A phenylalanine on one helix of the target, a bacterial ATP-binding protein, offered its ring to two helices of an 86-residue minibinder at once. All structures and binding effects described here were computed rather than measured.

Target sequence: MTESGNLHILFGPQGAGKTTYARGLAEQRRALTFSIDEWMQRLYGPDLPHPIEFAWLKERLERCHGQIWLVAQQALRSGADVVLDLGLQRRAERTRYLELAQPYPSRTYFVDAPLDLRRRRVTERNAQRGETFSFQVTPEMFDFMETFYEAPDEAELATVSHICRTSA

Starting binder: SADESPLFLAVLTMLSYAGELERRGEDNIPPEERARMDAAADKAADFFLAIAKKHGIVVDLTPEDMRKMTGKELDALGKDVLRRMR

The two are predicted to dock like this:
């Protein structure tokens, strides 16, 4: 095993099913999966301020992103495949990770689902808190978070390796 | 704009505040905890207002006014400012 492993980068809106897709892909590839939500929950979930504080959240998200990337590279260099489930809601974030990925063979995966389904998944997830990093997401919070999401345009979609549209 | 992520997080903080007040009921929150919640919301509101002012967007509200807004009102305000920044 002298070659780098393959890097698999997921993106898509909240509630699209990225975590489920990542799990299946990791099983298929025998890959290590890195989830921003799992790292945040494991490291910081018990300390989550109520209400959420943006400086607290931003700093810890940045720490997790940095540490995840360092560990992911070690896995890749040792020949293991890596799946990244890091949110990547903004195009600038996707561009940044594509730049970081340059030394490695990589593929990108756009995971999407209809808005009504995603809203239901996210708001119903509140009743099952504690497994992944999450805070209570009101419908207003979901709708506002949707405005932050930058869907890929036609040019970006043309560069995506896989498009996965989930349903019920 | 580099200010969109900080604005988003400030609005999210204020929405979380409004949601917590509604979920728990204001009378059920111990005074010391309420003071800390109010301070966090005020800090987010101050930051939101500063970003809006930086971009020439007039928001005729104080942080105290914003603490009293509903989640629907905060969502609408945040969306309006974000749109106008673009």
């Amino acid at each position: 095993m002298t070659e780098s492993g393959n890097l698999h980068i997921l993106f898509g809106p909240q509630g699209a099913g990225k975590t489920t897709y990542a799990r299946g892909l990791a099983e298929q590839r025998r890959a290590l999966t890195f989830s921003i939500d799992e790292w945040m929950q494991r490291l910081y979930g018990p300390d989550l301020p109520h209400p959420i504080e943006f400086a607290w959240l931003k700093e810890r998200l940045e720490r997790c992103h940095g540490q995840i990337w360092l560990v992911a590279q070690q896995a890749l260099r040792s020949g293991a495949d890596v799946v990244l489930d890091l949110g990547l809601q903004r195009r600038a974030e996707r561009t940044r990770y594509l730049e970081l990925a340059q030394p490695y063979p990589s593929r990108t995966y756009f995971v999407d689902a209809p808005l009504d389904l995603r809203r239901r998944r996210v708001t119903e997830r509140n009743a099952q808190r504690g497994e992944t990093f999450s805070f209570q997401v009101t419908p207003e919070m979901f709708d506002f978070m949707e405005t932050f999401y930058e869907a890929p345009d036609e040019a970006e979609l043309a560069t995506v390796s896989h498009i996965c549209r989930t349903s019920a | 704009s580099a200010d969109e992520s900080p604005l988003f997080l400030a609005v999210l903080t204020m929405l979380s505040y409004a949601g917590e007040l509604e979920r728990r009921g204001e009378d059920n929150i111990p005074p010391e905890e309420r003071a800390r919640m109010d301070a966090a919301a005020d800090k987010a509101a101050d930051f939101f207002l500063a970003i809006a002012k930086k971009h020439g967007i007039v928001v005729d509200l104080t942080p105290e006014d914003m603490r009293k807004m509903t989640g629907k009102e905060l969502d609408a305000l945040g969306k309006d400012v974000l749109r106008r920044m673009r």

That ring was the target's Phe144, part of a hydrophobic patch with Met141, Met145 and Phe148, edged by the acidic Glu140 and Asp143. The binder's first helix crossed this patch and hydrogen-bonded to the target's backbone at Ile52 and Phe54. Its fourth helix lay alongside Phe144.

The first variant changed the binder's tyrosine 17 to serine and alanine 40 to leucine. They had touched the target's Pro51 and Glu53, respectively. Per the model, these edits probably lowered affinity greatly. No reliable pose emerged, so neither lost ring packing nor added bulk could be singled out.

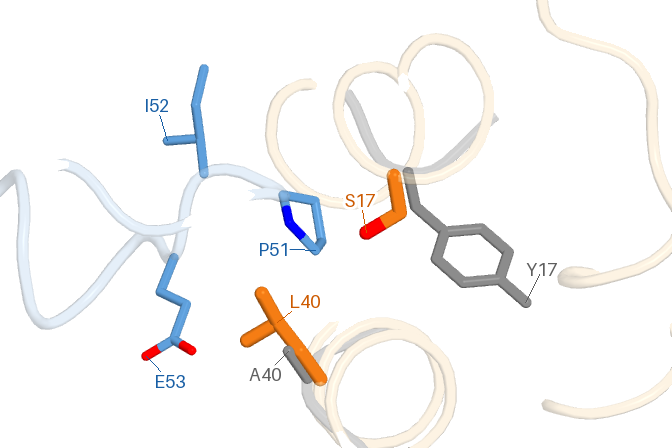
Tyrosine 17 to serine and alanine 40 to leucine, overlaid on the earlier pose near Pro51, Ile52 and Glu53, with old side chains gray, new ones orange and target residues blue. Here and below, any dashes link polar atoms that lie close in one sampled model; the description keeps to bonds found in a majority of the models.

Next came aspartate 75 to leucine and leucine 82 to valine. The aspartate had hydrogen-bonded to the backbone of the target's Phe144, close to Asp143, while the leucine grazed Thr147. Once both were introduced, the predicted interaction strengthened greatly, and this became the best design so far. Leu75 rested against the target's Glu140, Asp143 and Phe144, and Val82 also met Phe144. Relieving charge repulsion and covering the ring plausibly helped, though the edits' shares were unknown.

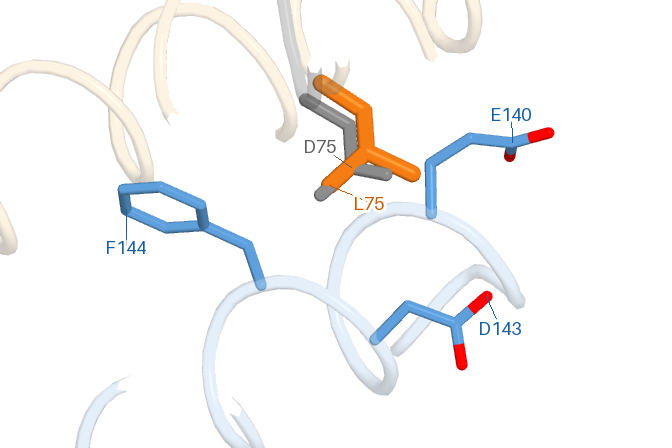
Aspartate 75 to leucine, beside the target's Glu140, Asp143 and Phe144.

Aspartate 65 to glutamate altered a third-helix residue with no lasting target contact. Introducing it left predicted affinity about the same. The longer acid made no steady contact either, and was not kept.

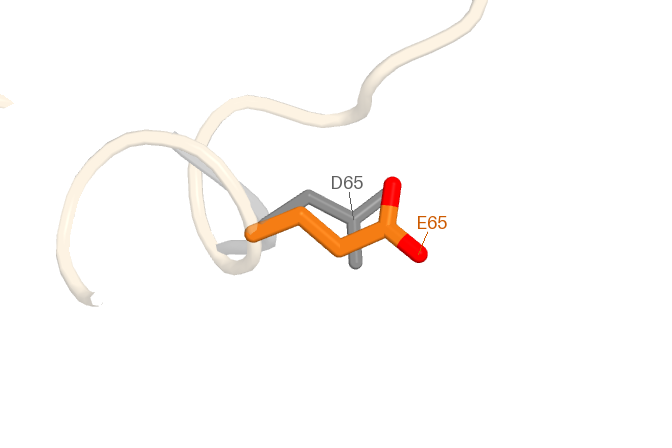
Aspartate 65 to glutamate, with no target residue close enough to draw.

Serine 16 to alanine was paired with arginine 23 to leucine. The serine had hydrogen-bonded to the target's Ile52 backbone and touched Ile52 and Met141; the arginine brushed Gln136. So edited, the binder was expected to bind less strongly. Ala16 retained only Met141, while Leu23 remained marginal. Losing the hydroxyl was a likely, though unisolated, cause.

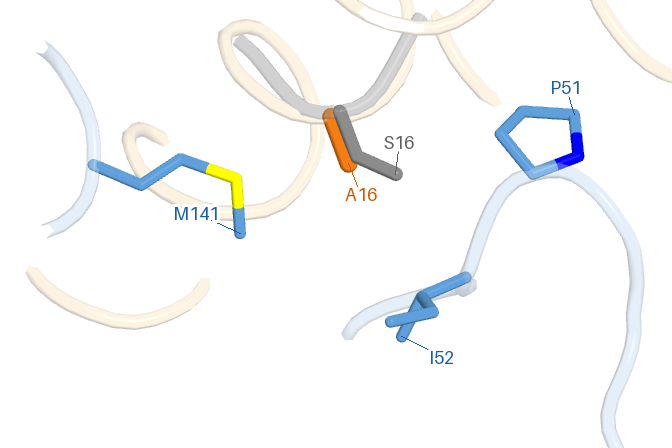
Serine 16 to alanine, near the target's Pro51, Ile52 and Met141.

Tyrosine 17 to leucine replaced the ring lying on the target's Pro51. What this did to modelled binding was leave it roughly as it was. Leu17 hardly reached Pro51, and the binder's Thr13 and Ser16 each lost a backbone hydrogen bond. Its Glu20 and Glu33 gained bonds to the target's His50, perhaps compensating. The tyrosine stayed.

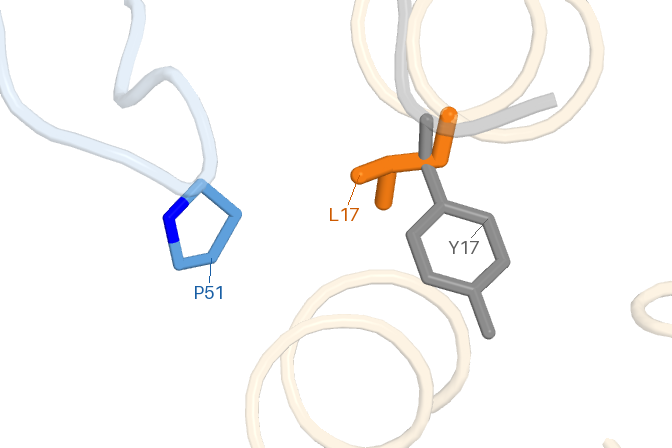
Tyrosine 17 to leucine, beside the target's Pro51.

Leucine 75 to valine shortened the side chain spanning the target's Glu140, Asp143 and Phe144. According to the model, this probably lowered affinity sharply. Val75 no longer reached Asp143, and the binder's Leu15, Ser16 and Ala40 each lost a contact. Valine, shorter and less suited to helices, apparently seated the binder less well.

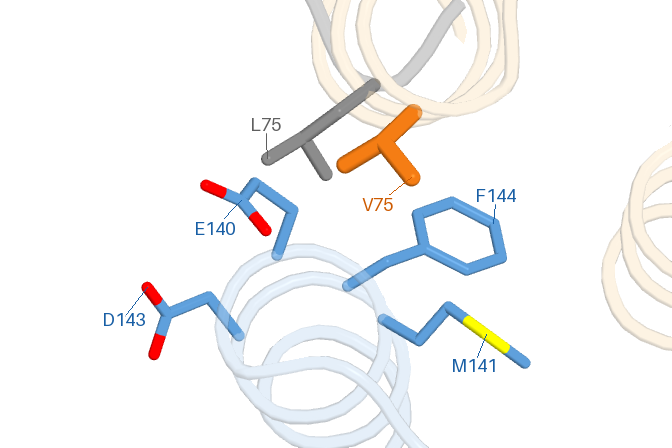
Leucine 75 to valine, near the target's Glu140, Met141, Asp143 and Phe144.

Another variant combined leucine 9 to isoleucine with lysine 72 to glutamine. The leucine had touched the target's Phe54 and Lys58, and the lysine Glu140. With both introduced, the computed interaction persisted essentially unaltered. Ile9 added the target's Ala55 and Gln72 hydrogen-bonded to Glu140, but these contacts brought no clear gain, and neither edit was retained.

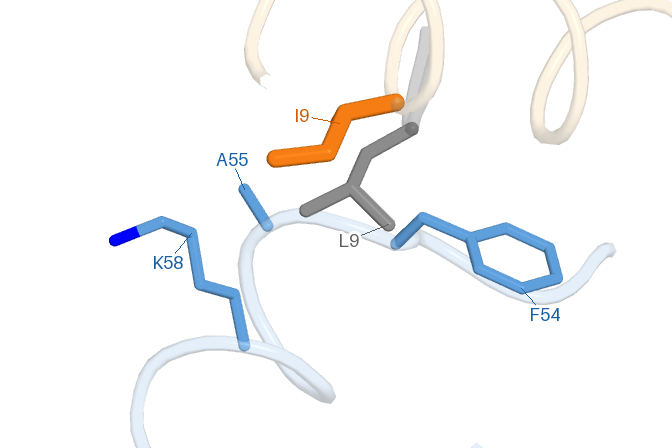
Leucine 9 to isoleucine, beside the target's Phe54, Ala55 and Lys58.

Lysine 72 to histidine revisited the residue resting on the target's Glu140. Introducing it left predicted affinity nearly unchanged. His72 only skimmed the glutamate, suggesting that this contact contributed little. Lysine remained.

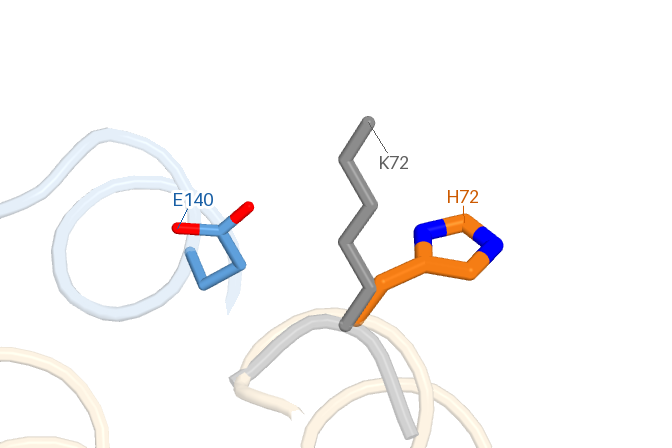
Lysine 72 to histidine, beside the target's Glu140.

Serine 16 to methionine came with lysine 79 to valine. The serine had bonded to the target's Ile52 backbone, and the lysine had lain across Phe144 and Thr147. Edited this way, the binder was predicted to bind less strongly. Met16 touched the target's Phe135 and Met141 but lost Ile52, the binder's Thr13 lost its bond to Phe54, and Val79 scarcely reached its partners. Either the missing hydroxyl or the shorter chain at 79 could have been responsible.

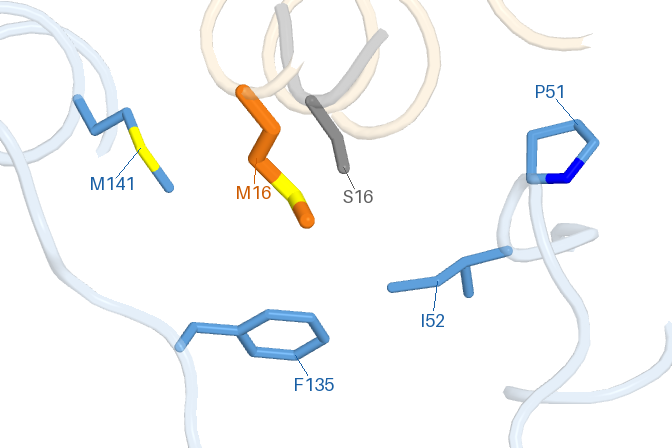
Serine 16 to methionine, near the target's Pro51, Ile52, Phe135 and Met141.

Alanine 10 to tryptophan and threonine 13 to tyrosine were tried together. The alanine had grazed the target's Phe54, while the threonine bonded to the backbone of both Ile52 and Phe54. Their computed effect was to weaken binding greatly. Both rings reached Phe54, but the pose shifted, Tyr13 kept only the Ile52 hydrogen bond, and the binder's Ser16 lost its hold on Ile52 and Met141. The added bulk probably displaced the helix.

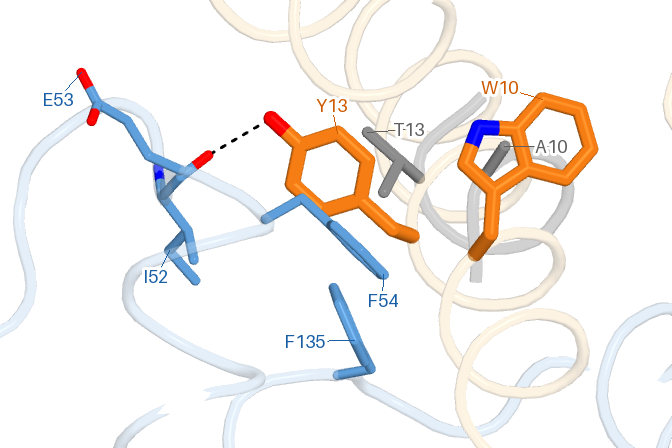
Threonine 13 to tyrosine and alanine 10 to tryptophan, near the target's Ile52, Glu53, Phe54 and Phe135.

Leucine 9 to isoleucine returned, now with valine 11 to methionine. The leucine had contacted the target's Phe54 and Lys58, and the valine Phe144. Per the model, the pair probably did little to affinity. Both replacements kept the same partners, suggesting some latitude in hydrophobic shape. Neither was carried forward.

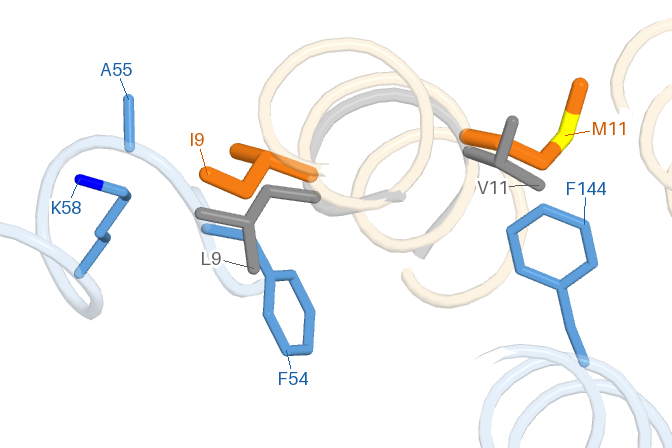
Leucine 9 to isoleucine and valine 11 to methionine, near the target's Phe54, Ala55, Lys58 and Phe144.

Serine 5 to glutamate changed a first-helix residue that had no consistent target contact. Once it was introduced, the predicted interaction strengthened, making this the best design so far. Glu5 formed a salt bridge with the target's Lys58 and touched Phe148. Its length and negative charge probably let it engage a lysine that serine could not.

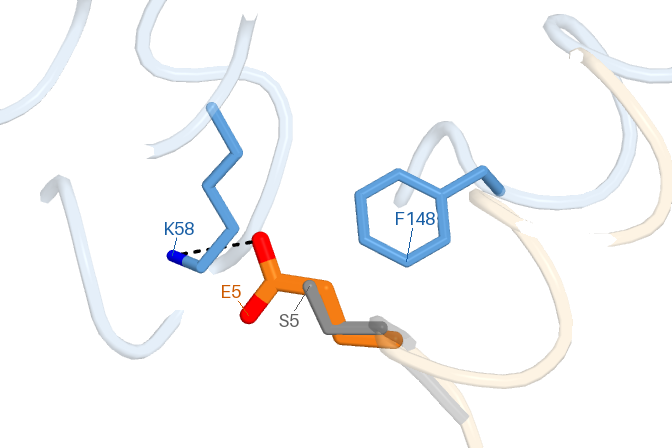
Serine 5 to glutamate, beside the target's Lys58 and Phe148.

On this new background, leucine 75 to valine again trimmed the residue covering the target's Glu140, Asp143 and Phe144. Introducing it decreased predicted affinity. The Asp143 contact vanished as before, while the binder's Val82 left Phe144 and its Arg86 lost a backbone bond to Thr147. Leucine's reach seemed to steady the fourth helix.

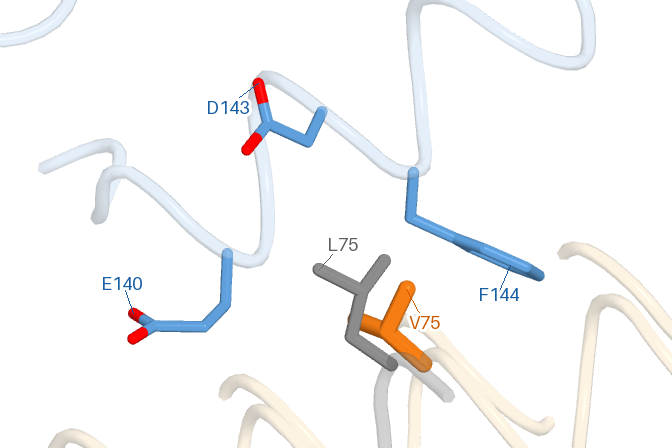
Leucine 75 to valine, beside the target's Glu140, Asp143 and Phe144.

Leucine 75 to phenylalanine was combined with lysine 79 to proline. Both original residues had rested on the target's Phe144, with the leucine also on Glu140 and Asp143 and the lysine on Thr147. Thus edited, the binder was expected to bind far less strongly. Phe75 traded Glu140 for Thr147, Pro79 kept only Phe144, and Val82 and Arg86 again lost their contacts. Proline lacks a backbone amide hydrogen and may have distorted the helix, though the ring may also have fitted poorly.

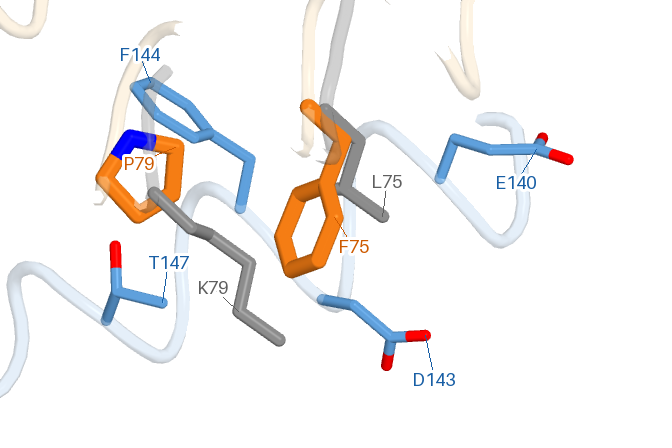
Leucine 75 to phenylalanine and lysine 79 to proline, near the target's Glu140, Asp143, Phe144 and Thr147.

Leucine 15 to asparagine accompanied glycine 78 to arginine. The leucine had nestled against the target's Glu140, Met141 and Phe144, and the glycine just brushed Phe144. What the pair did to modelled binding was weaken it severely. No dependable pose remained to inspect. A polar amide on the hydrophobic patch, or arginine crowding the ring, might explain the loss.

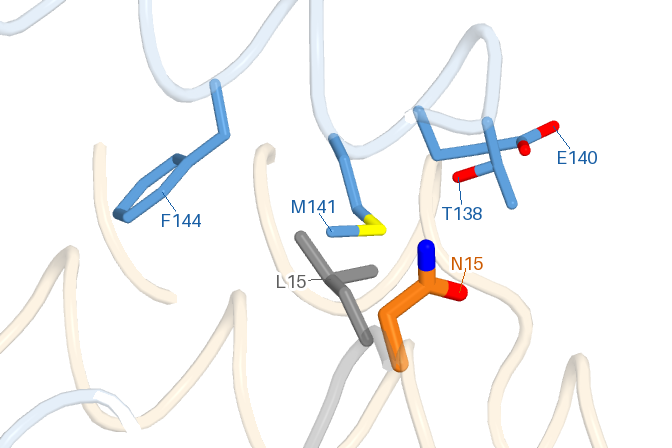
Leucine 15 to asparagine, overlaid on the earlier pose near the target's Thr138, Glu140, Met141 and Phe144.

Phenylalanine 8 to methionine was paired with phenylalanine 47 to lysine. The first ring had touched the target's Phe144 and Phe148; the second by now had no steady target contact. Per the model, these edits probably boosted affinity, and both were kept. Met8 held the same partners and Lys47 found none, so the contacts did not explain the gain or show which edit supplied it.

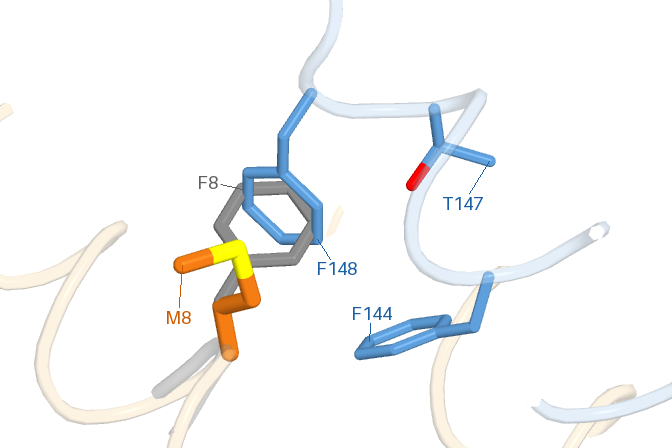
Phenylalanine 8 to methionine, near the target's Phe144, Thr147 and Phe148.

That variant was the best overall, with a confidently modelled interface and far stronger predicted binding than the start. It carried serine 5 to glutamate, phenylalanine 8 to methionine, phenylalanine 47 to lysine, aspartate 75 to leucine and leucine 82 to valine.

Final binder: SADEEPLMLAVLTMLSYAGELERRGEDNIPPEERARMDAAADKAADKFLAIAKKHGIVVDLTPEDMRKMTGKELLALGKDVVRRMR

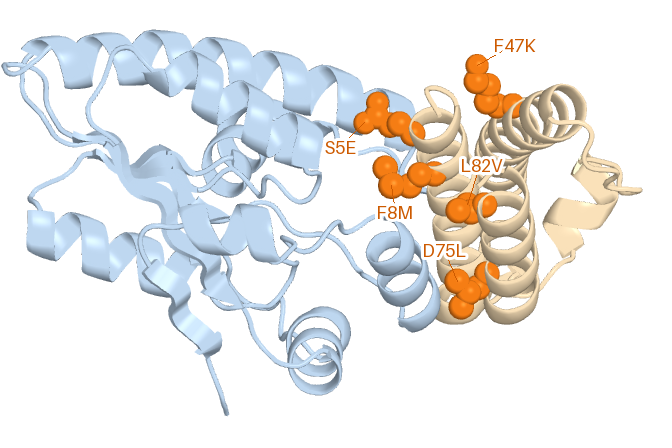
The final complex, with the target pale blue, the binder pale orange and side chains differing from the start as orange spheres.

The predictions favored hydrophobic cover around the target's Phe144, supplied by the binder's Met8, Val11, Leu12, Leu15, Leu75 and Val82 and the long chain of Lys79. At position 75, leucine clearly surpassed valine. Small hydroxyl residues at binder positions 13 and 16 suited the target's backbone at Ile52 and Phe54, while the acids at 4 and 5 paired with its Arg90 and Lys58. Binder positions 9, 11, 65 and 72 tolerated the modest changes tried.

Warnings from paired edits were less certain, but they argued against an acid beside the target's Asp143, bulky rings at binder positions 10 and 13, a polar residue at 15, a large one at 78 and proline within the fourth helix.